# A minibinder for PhoB, mutation by mutation

The target is the bacterial phosphate regulon transcriptional regulatory protein PhoB (SphR), possibly a single domain of it.

Target sequence: MKKLGKTILIIEDEKPLLELLSSKLQFEGFDTTLADNGKDALQIALEKHPDLILLDIIIPQMDGITMLKQLRKDEWGQSVPVIVLTNLSSGETVVAAEESGVRDFLTKTDWKVSELVDKIKNALNIRTEDELAV

The starting design is a minibinder of 85 residues: GKEFFEYELPGVKEKDVKKETKKALKEALKKVGASAELGEPEGKPSMYSHKAKKITNPDIEAVNVLVMKTKKGYQVVIEVVFKPQ

This is the structural model for those sequences.
Amino acid sequence: MKKLGKTILIIEDEKPLLELLSSKLQFEGFDTTLADNGKDALQIALEKHPDLILLDIIIPQMDGITMLKQLRKDEWGQSVPVIVLTNLSSGETVVAAEESGVRDFLTKTDWKVSELVDKIKNALNIRTEDELAV
Amino acid sequence: GKEFFEYELPGVKEKDVKKETKKALKEALKKVGASAELGEPEGKPSMYSHKAKKITNPDIEAVNVLVMKTKKGYQVVIEVVFKPQ
């Protein structure tokens, strides 16, 4: 079991997906921190300083775009990598996320779990499993 | 440890997804020497999970099945959790 020394904050209110993502990322060697709403997610991000944030824009209490804008006002939060994974395909939402400096935008209907893992590793400058020949 | 299996179910309609999910589960569990039954679904029609039951391999602690609706049909992810050694 490899340990990557990185922590991922996963922000998702759909329990089946949250559990799968946490389990898969832990299997890949990440530590995970979980949030199911934007208010808690923002507090956790600013207190814990995760290495990457995986964000669903459609979450209760504080929507993900609002959470992201508040995050980017913080000095640490200006640069933390954010990957959006969401069901929302609105062009307005995509533009708002891009204006707030997200690393990648993935829709839940067009993604694979392995693709997400690769994007996270790339954002953190970690070599993928395919690059680690034995 | 754990193993993950990903299956795409293109063109599958909602009424057929349970049958196709059972096929994917059987294929995945064959690779780890097991069989199991799908439990009751938990979640929304667009995204839900099953915990498997009646798992025949004593080295397996749990089998979790996530089903997600996609633009082209469905995606199924199967997580096999093995007991600690």

The site on the target includes a helical face bearing Pro16, Leu17, Glu19, Leu20, Ser23, Lys24 and Phe27, with Glu14 in an adjoining loop. Beside it, a loop from Lys108 to Lys112 leads into a helix at Val113 and Ser114. The binder meets this surface with four strands and a loop.

All structures and effects on binding described here are computed, not measured. Each trial mutates the best design so far, called the baseline, and is compared with it. Mutations always refer to the binder.

## The strands and the helix

Introducing A24L and Y48H in the first trial is predicted to raise binding. Position 24, in the binder's first helix, has no steady target contact as either residue. On strand 2, His48 grazes target Pro16, where tyrosine had no lasting contact, and binder Leu66 gains contact with target Leu17. This trial cannot divide the credit, and both mutations enter the baseline.

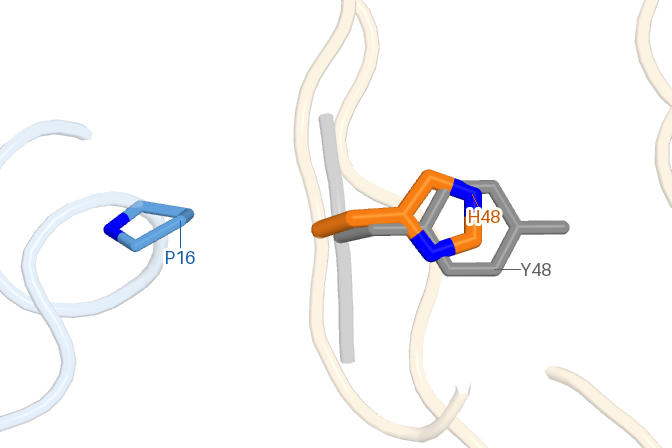
Y48H beside target Pro16, with the old side chain in gray, the new one in orange and target residues in blue. The close-ups each come from a single predicted structure, whose polar contacts are dashed; some don't hold up in repeat predictions, and the text doesn't count them.

The S49N, Q75D and V77I variant's predicted grip is far looser than before, and no reliable bound arrangement emerges. In the baseline, Ser49 on strand 2 rests on target Pro16, while on strand 4 Gln75 hydrogen-bonds to the backbone of target Trp111 and Val77 lies against target Leu20. Aspartate cannot donate a hydrogen bond as glutamine can, and the other replacements add bulk, but the cause is unresolved.

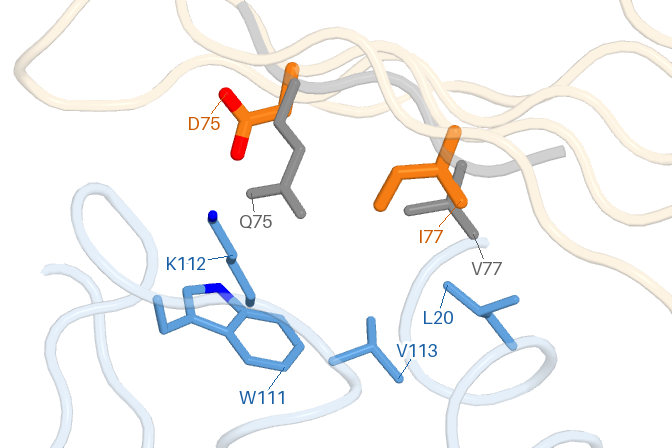
Q75D and V77I near target Leu20 and Trp111, with the variant laid onto the earlier pose.

Combining F4L, E6K and E79V gives a large predicted regression, again without a dependable pose. On strand 1, Phe4 had covered target Leu20, Lys24 and Phe27, and Glu6 had hydrogen-bonded to the backbone of target Val113 and Ser114. Glu79, on strand 4, had bonded to target Ser23. Neither lysine nor valine has a side chain that accepts hydrogen bonds, which may contribute.

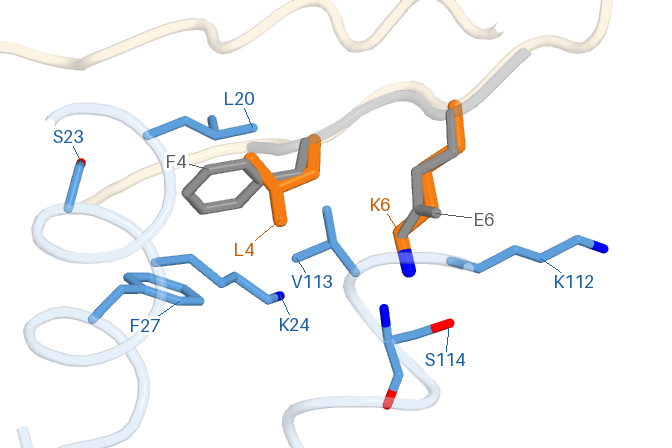
F4L and E6K near target Phe27, Val113 and Ser114, with the variant laid onto the earlier pose.

Introducing M47S on strand 2 is expected to lower binding. Methionine lies against target Glu14 and Leu17, whereas serine offers only a hydrogen bond to Glu14. A probably exposed polar bond seems a poor exchange for a long nonpolar side chain that reaches the leucine.

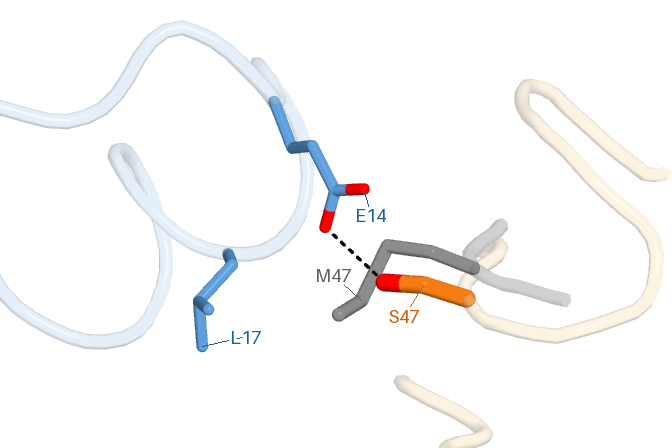
M47S beside target Glu14 and Leu17.

With K2E, E6A and E8T, all on strand 1, the modelled grip is much looser and the binder's placement becomes uncertain. Lys2 had hydrogen-bonded to target Ser23 and leaned on Phe27, Glu6 had bonded to the target backbone, and Glu8 had formed a salt bridge with target Lys112. Reversing one charge and removing the others plausibly unmoors the strand.

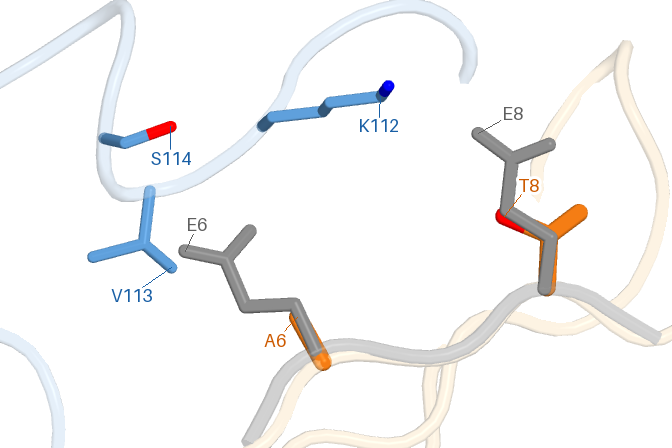
E6A and E8T near target Lys112, Val113 and Ser114, with the variant laid onto the earlier pose.

The pair K2V and E8L is also a large predicted step down from the baseline. Val2 keeps contact with target Phe27 but cannot replace lysine's hydrogen bonds to Ser23, and Leu8 merely brushes target Lys112 where glutamate formed a salt bridge. Binder Met68 also loses target Trp111. Nonpolar contact appears insufficient at one or both positions.

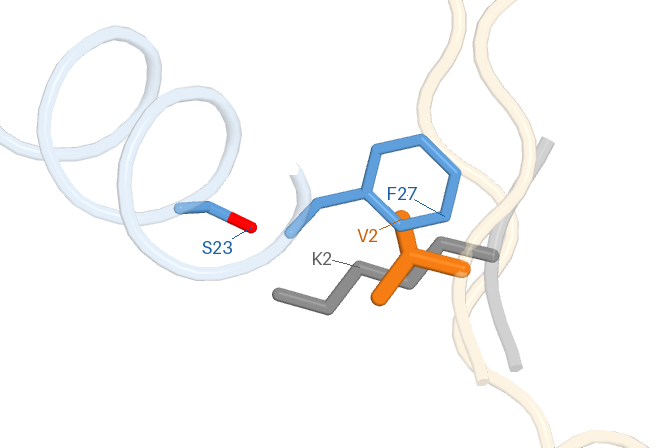
K2V beside target Ser23 and Phe27.

## The central patch and its borders

Introducing L66Y, M68F and Q75N is predicted to raise binding. On strand 3, Tyr66 keeps leucine's contacts with target Pro16 and Leu20 but gives up Leu17. Phe68 lies on target Leu17 and Leu20, whereas methionine lay on Trp111, and the shorter Asn75 preserves the bond to the Trp111 backbone.

Binder Phe4 loses target Leu20, and binder Lys2 loses its bond to the Ser23 backbone. Broad aromatic rings over the target's leucines may outweigh these losses, although no mutation is isolated. All three are carried forward.

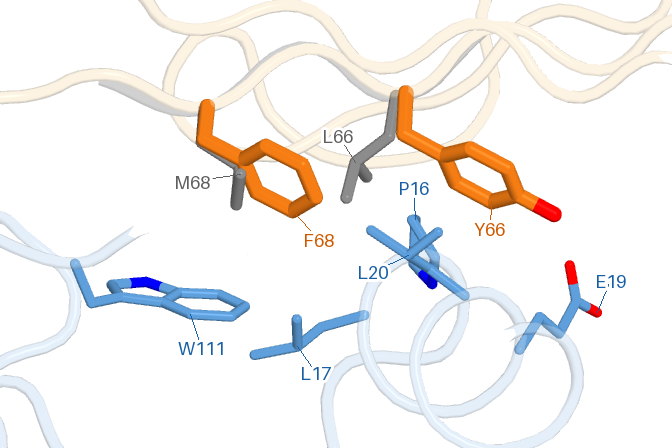
L66Y and M68F among target Pro16, Leu17, Leu20 and Trp111.

The F4M and K71L variant's computed grip is far looser than before. Met4 still meets target Lys24 and Phe27. In the binder's loop, Leu71 keeps a backbone hydrogen bond with target Thr109 and rests on Thr109 and Asp110, but lacks lysine's salt bridge to Asp110.

Elsewhere, binder Glu6 trades its bond to the target's Val113 backbone for a salt bridge with Lys24, and binder Phe68 leaves target Leu17. Losing the ring, the charge or both may shift the fit.

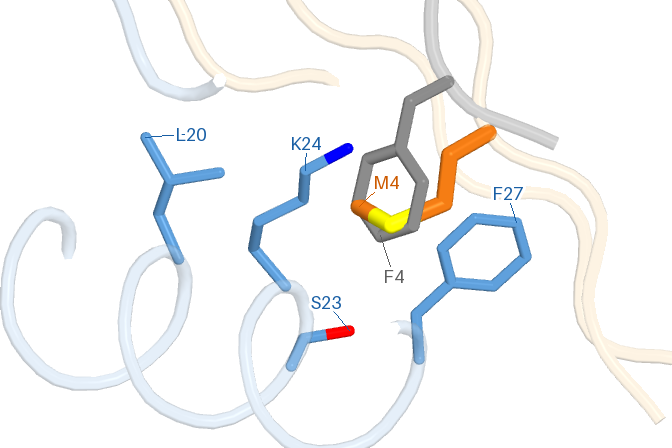
F4M beside target Lys24 and Phe27.

E42H with K71R amounts to essentially no predicted change, and the baseline stands. Loop position 42 only skims the target, at Lys15 and Pro16 as glutamate and at Pro16 as histidine. Arg71 retains the backbone bond to target Thr109 and the salt bridge to Asp110, suggesting that either basic residue serves.

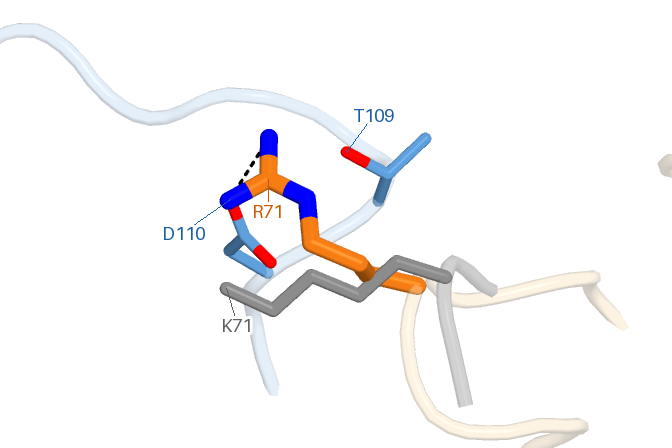
K71R beside target Thr109 and Asp110.

Introducing H50Y is expected to leave binding about the same, and it is not adopted. Although position 50 is on strand 2, neither ring makes steady contact with the target.

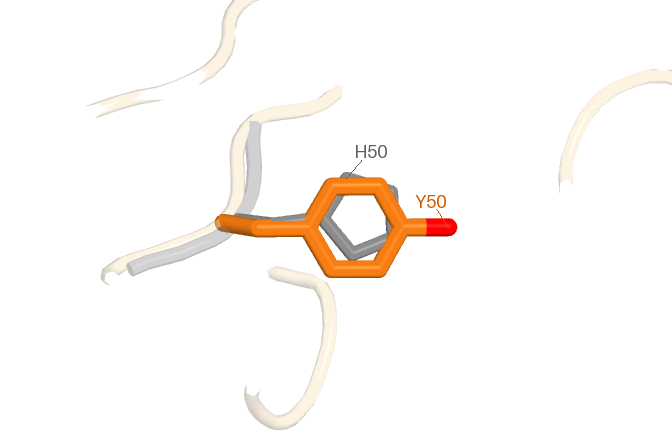
H50Y, with no target residue close enough to draw.

With H50F and Y66L, the predicted grip is looser. Phe50 likewise stays clear of the target. Leu66 regains target Leu17, and binder Lys2 and Phe4 recover their earlier contacts, but binder Phe68 loses both target Leu17 and Leu20. Since a similar ring at position 50 was tolerated, the reversion is the likelier cause: Tyr66 may help seat Phe68.

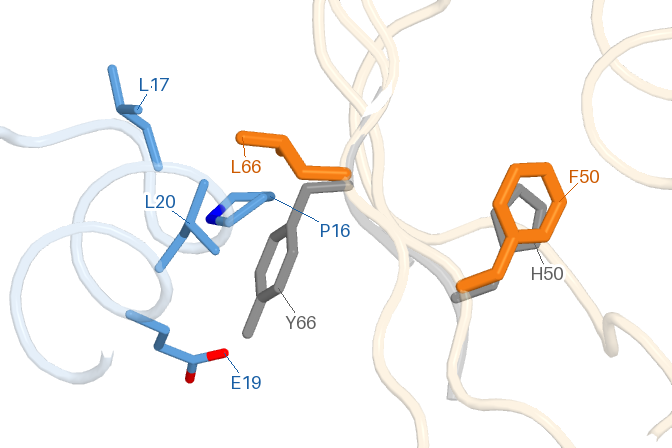
Y66L and H50F, with target Pro16, Leu17 and Leu20.

## The first strand and the rim

Y7L, on strand 1, is a predicted improvement and joins the baseline. Neither tyrosine nor leucine has a steady target contact, but the neighbouring Glu6 now nestles against target Lys112 and Val113. The effect seems indirect, perhaps through how the strand sits on the binder's core.

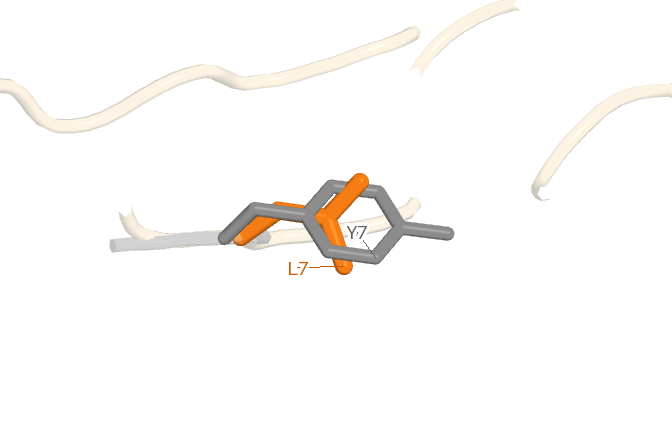
Y7L, with no target residue near enough to show.

Introducing K2L is predicted to lower binding. Leucine preserves the contact with target Phe27 but loses the hydrogen bond to Ser23, as valine did. This single mutation suggests that lysine's charged tip matters in addition to its hydrocarbon stem.

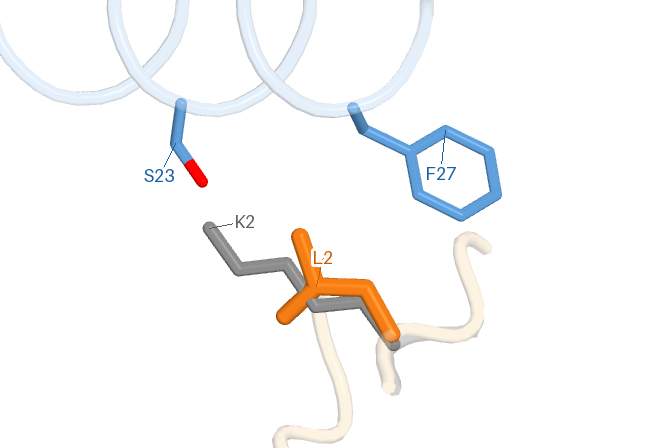
K2L beside target Ser23 and Phe27.

The S46D variant's modelled grip is about as tight as before, and the baseline is retained. Serine in this loop has no steady target contact, while aspartate brings a negative charge near target Glu14. Water may screen the repulsion at the rim.

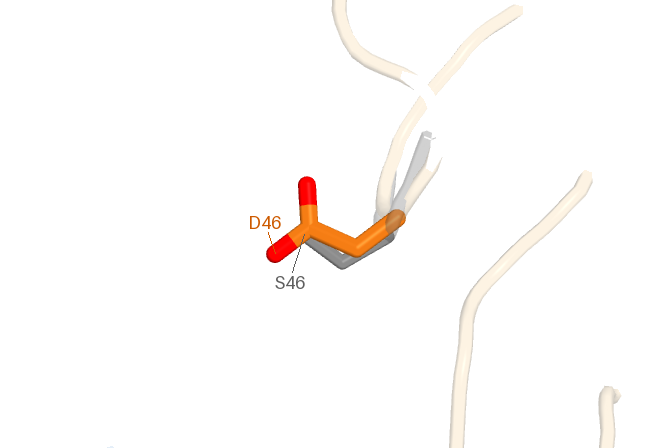
S46D, with no target residue within drawing range.

Together, H48V, Y66M and N75W fall far behind the baseline in the prediction, with no trustworthy pose. His48 had only grazed target Pro16, but Tyr66 had covered Pro16, Glu19 and Leu20, and Asn75 had bonded to the target's Trp111 backbone. Removing the central ring, or replacing a small amide with a bulky indole, could disrupt the fit.

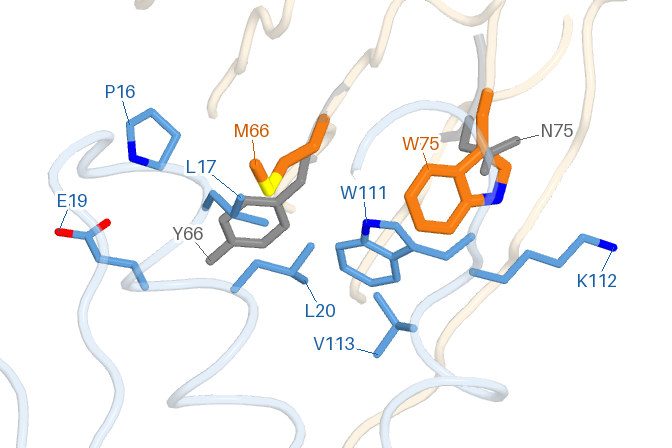
Y66M and N75W with target Pro16, Glu19, Leu20 and Trp111.

Introducing F4I and E6Q is expected to lower binding sharply, and this complex too is uncertain. Phe4 had lain on target Lys24 and Phe27, while Glu6 had bonded to the backbone of target Val113 and Ser114 and to the serine's side chain. Backbone amides at the start of a helix favor a negative partner, which glutamine is not, but the lost ring could equally be responsible.

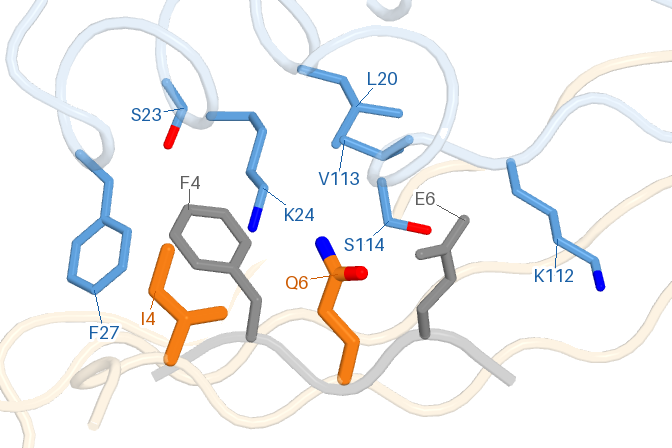
E6Q and F4I with target Lys24, Phe27, Val113 and Ser114.

## The flanking contacts and the helix

The F4L and T70L variant's predicted grip is much looser. Leu4 keeps target Lys24 but no longer reaches Phe27, and in the loop Leu70 only skims target Thr109, on which threonine rested. Binder Glu6 also loses its bonds to target Ser114, suggesting a disturbance along strand 1.

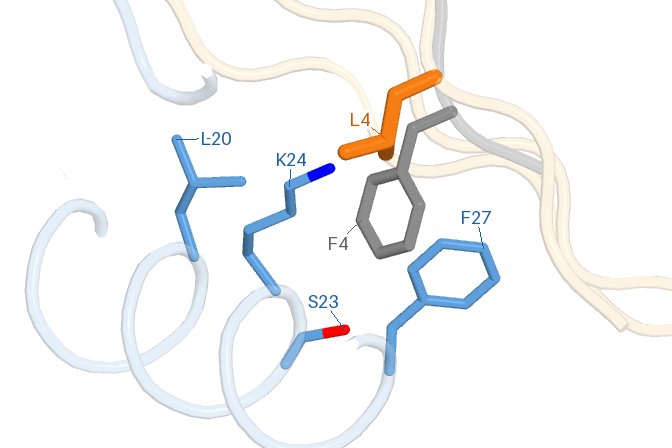
F4L with target Lys24 and Phe27.

H48F with E79F is a large computed regression. Phe48 grazes target Pro16, as histidine did. Phe79 lies against target Ser23 and Phe27, replacing glutamate's hydrogen bond to the serine. Binder Lys2 loses its own bond to Ser23, and binder Thr70 leaves target Thr109. The new ring at position 79 may deprive the serine of polar partners.

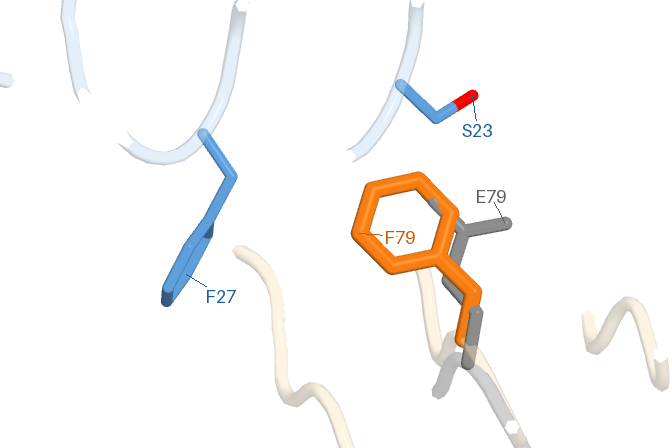
E79F beside target Ser23 and Phe27.

Introducing L24A, a return to the starting residue, is predicted to lower binding. Neither side chain steadily touches the target, although binder Thr70 loses target Thr109. Direct contacts do not explain this result; Leu24 may support the fold behind the binding face, and it stays.

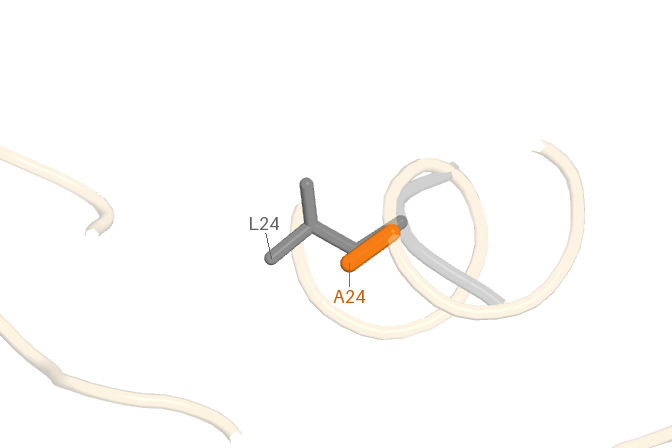
L24A, with no target residue close enough to draw.

## The binding face as a whole

The best design is the baseline established by Y7L, carrying Y7L, A24L, Y48H, L66Y, M68F and Q75N. It is predicted to bind far better than the start, with a confidently modelled interface.

Final sequence: GKEFFELELPGVKEKDVKKETKKLLKEALKKVGASAELGEPEGKPSMHSHKAKKITNPDIEAVNVYVFKTKKGYNVVIEVVFKPQ

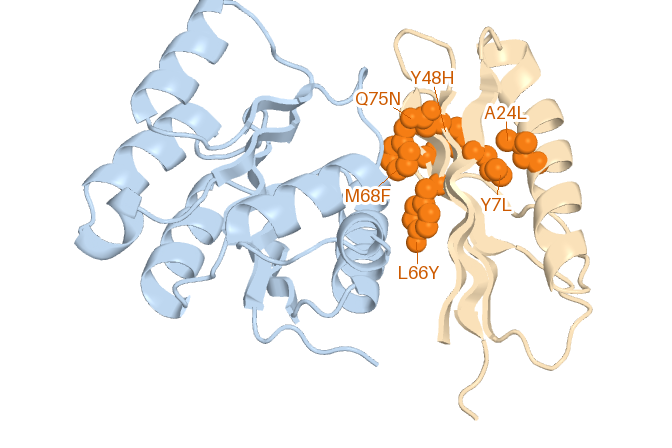
The final complex, with the target in pale blue, the binder in pale orange and side chains that differ from the start as orange spheres.

The predictions favor a nonpolar centre, with binder Tyr66 and Phe68 over the target's Pro16, Leu17 and Leu20, flanked by the binder's long Met47 and compact Val77. They also favor binder Phe4 against target Lys24 and Phe27: every variant replacing it fares far worse, though each carries other mutations.

Around this centre, the predictions favor matched polar groups. Binder Lys2 and Glu79 bond to target Ser23, binder Glu6 to target Val113 and Ser114, and binder Glu8 pairs with target Lys112. An amide at binder position 75 suits the target's Trp111 backbone. Binder Thr70 and a basic residue at 71 meet the target loop at Thr109, although the salt bridge to Asp110 is absent from the final model. Behind the face, leucines at binder positions 7 and 24 appear to help indirectly.

The predictions disfavor replacing Met47 with serine, giving up the interface rings, or making the polar anchors hydrophobic, even where the new side chain still touches the target.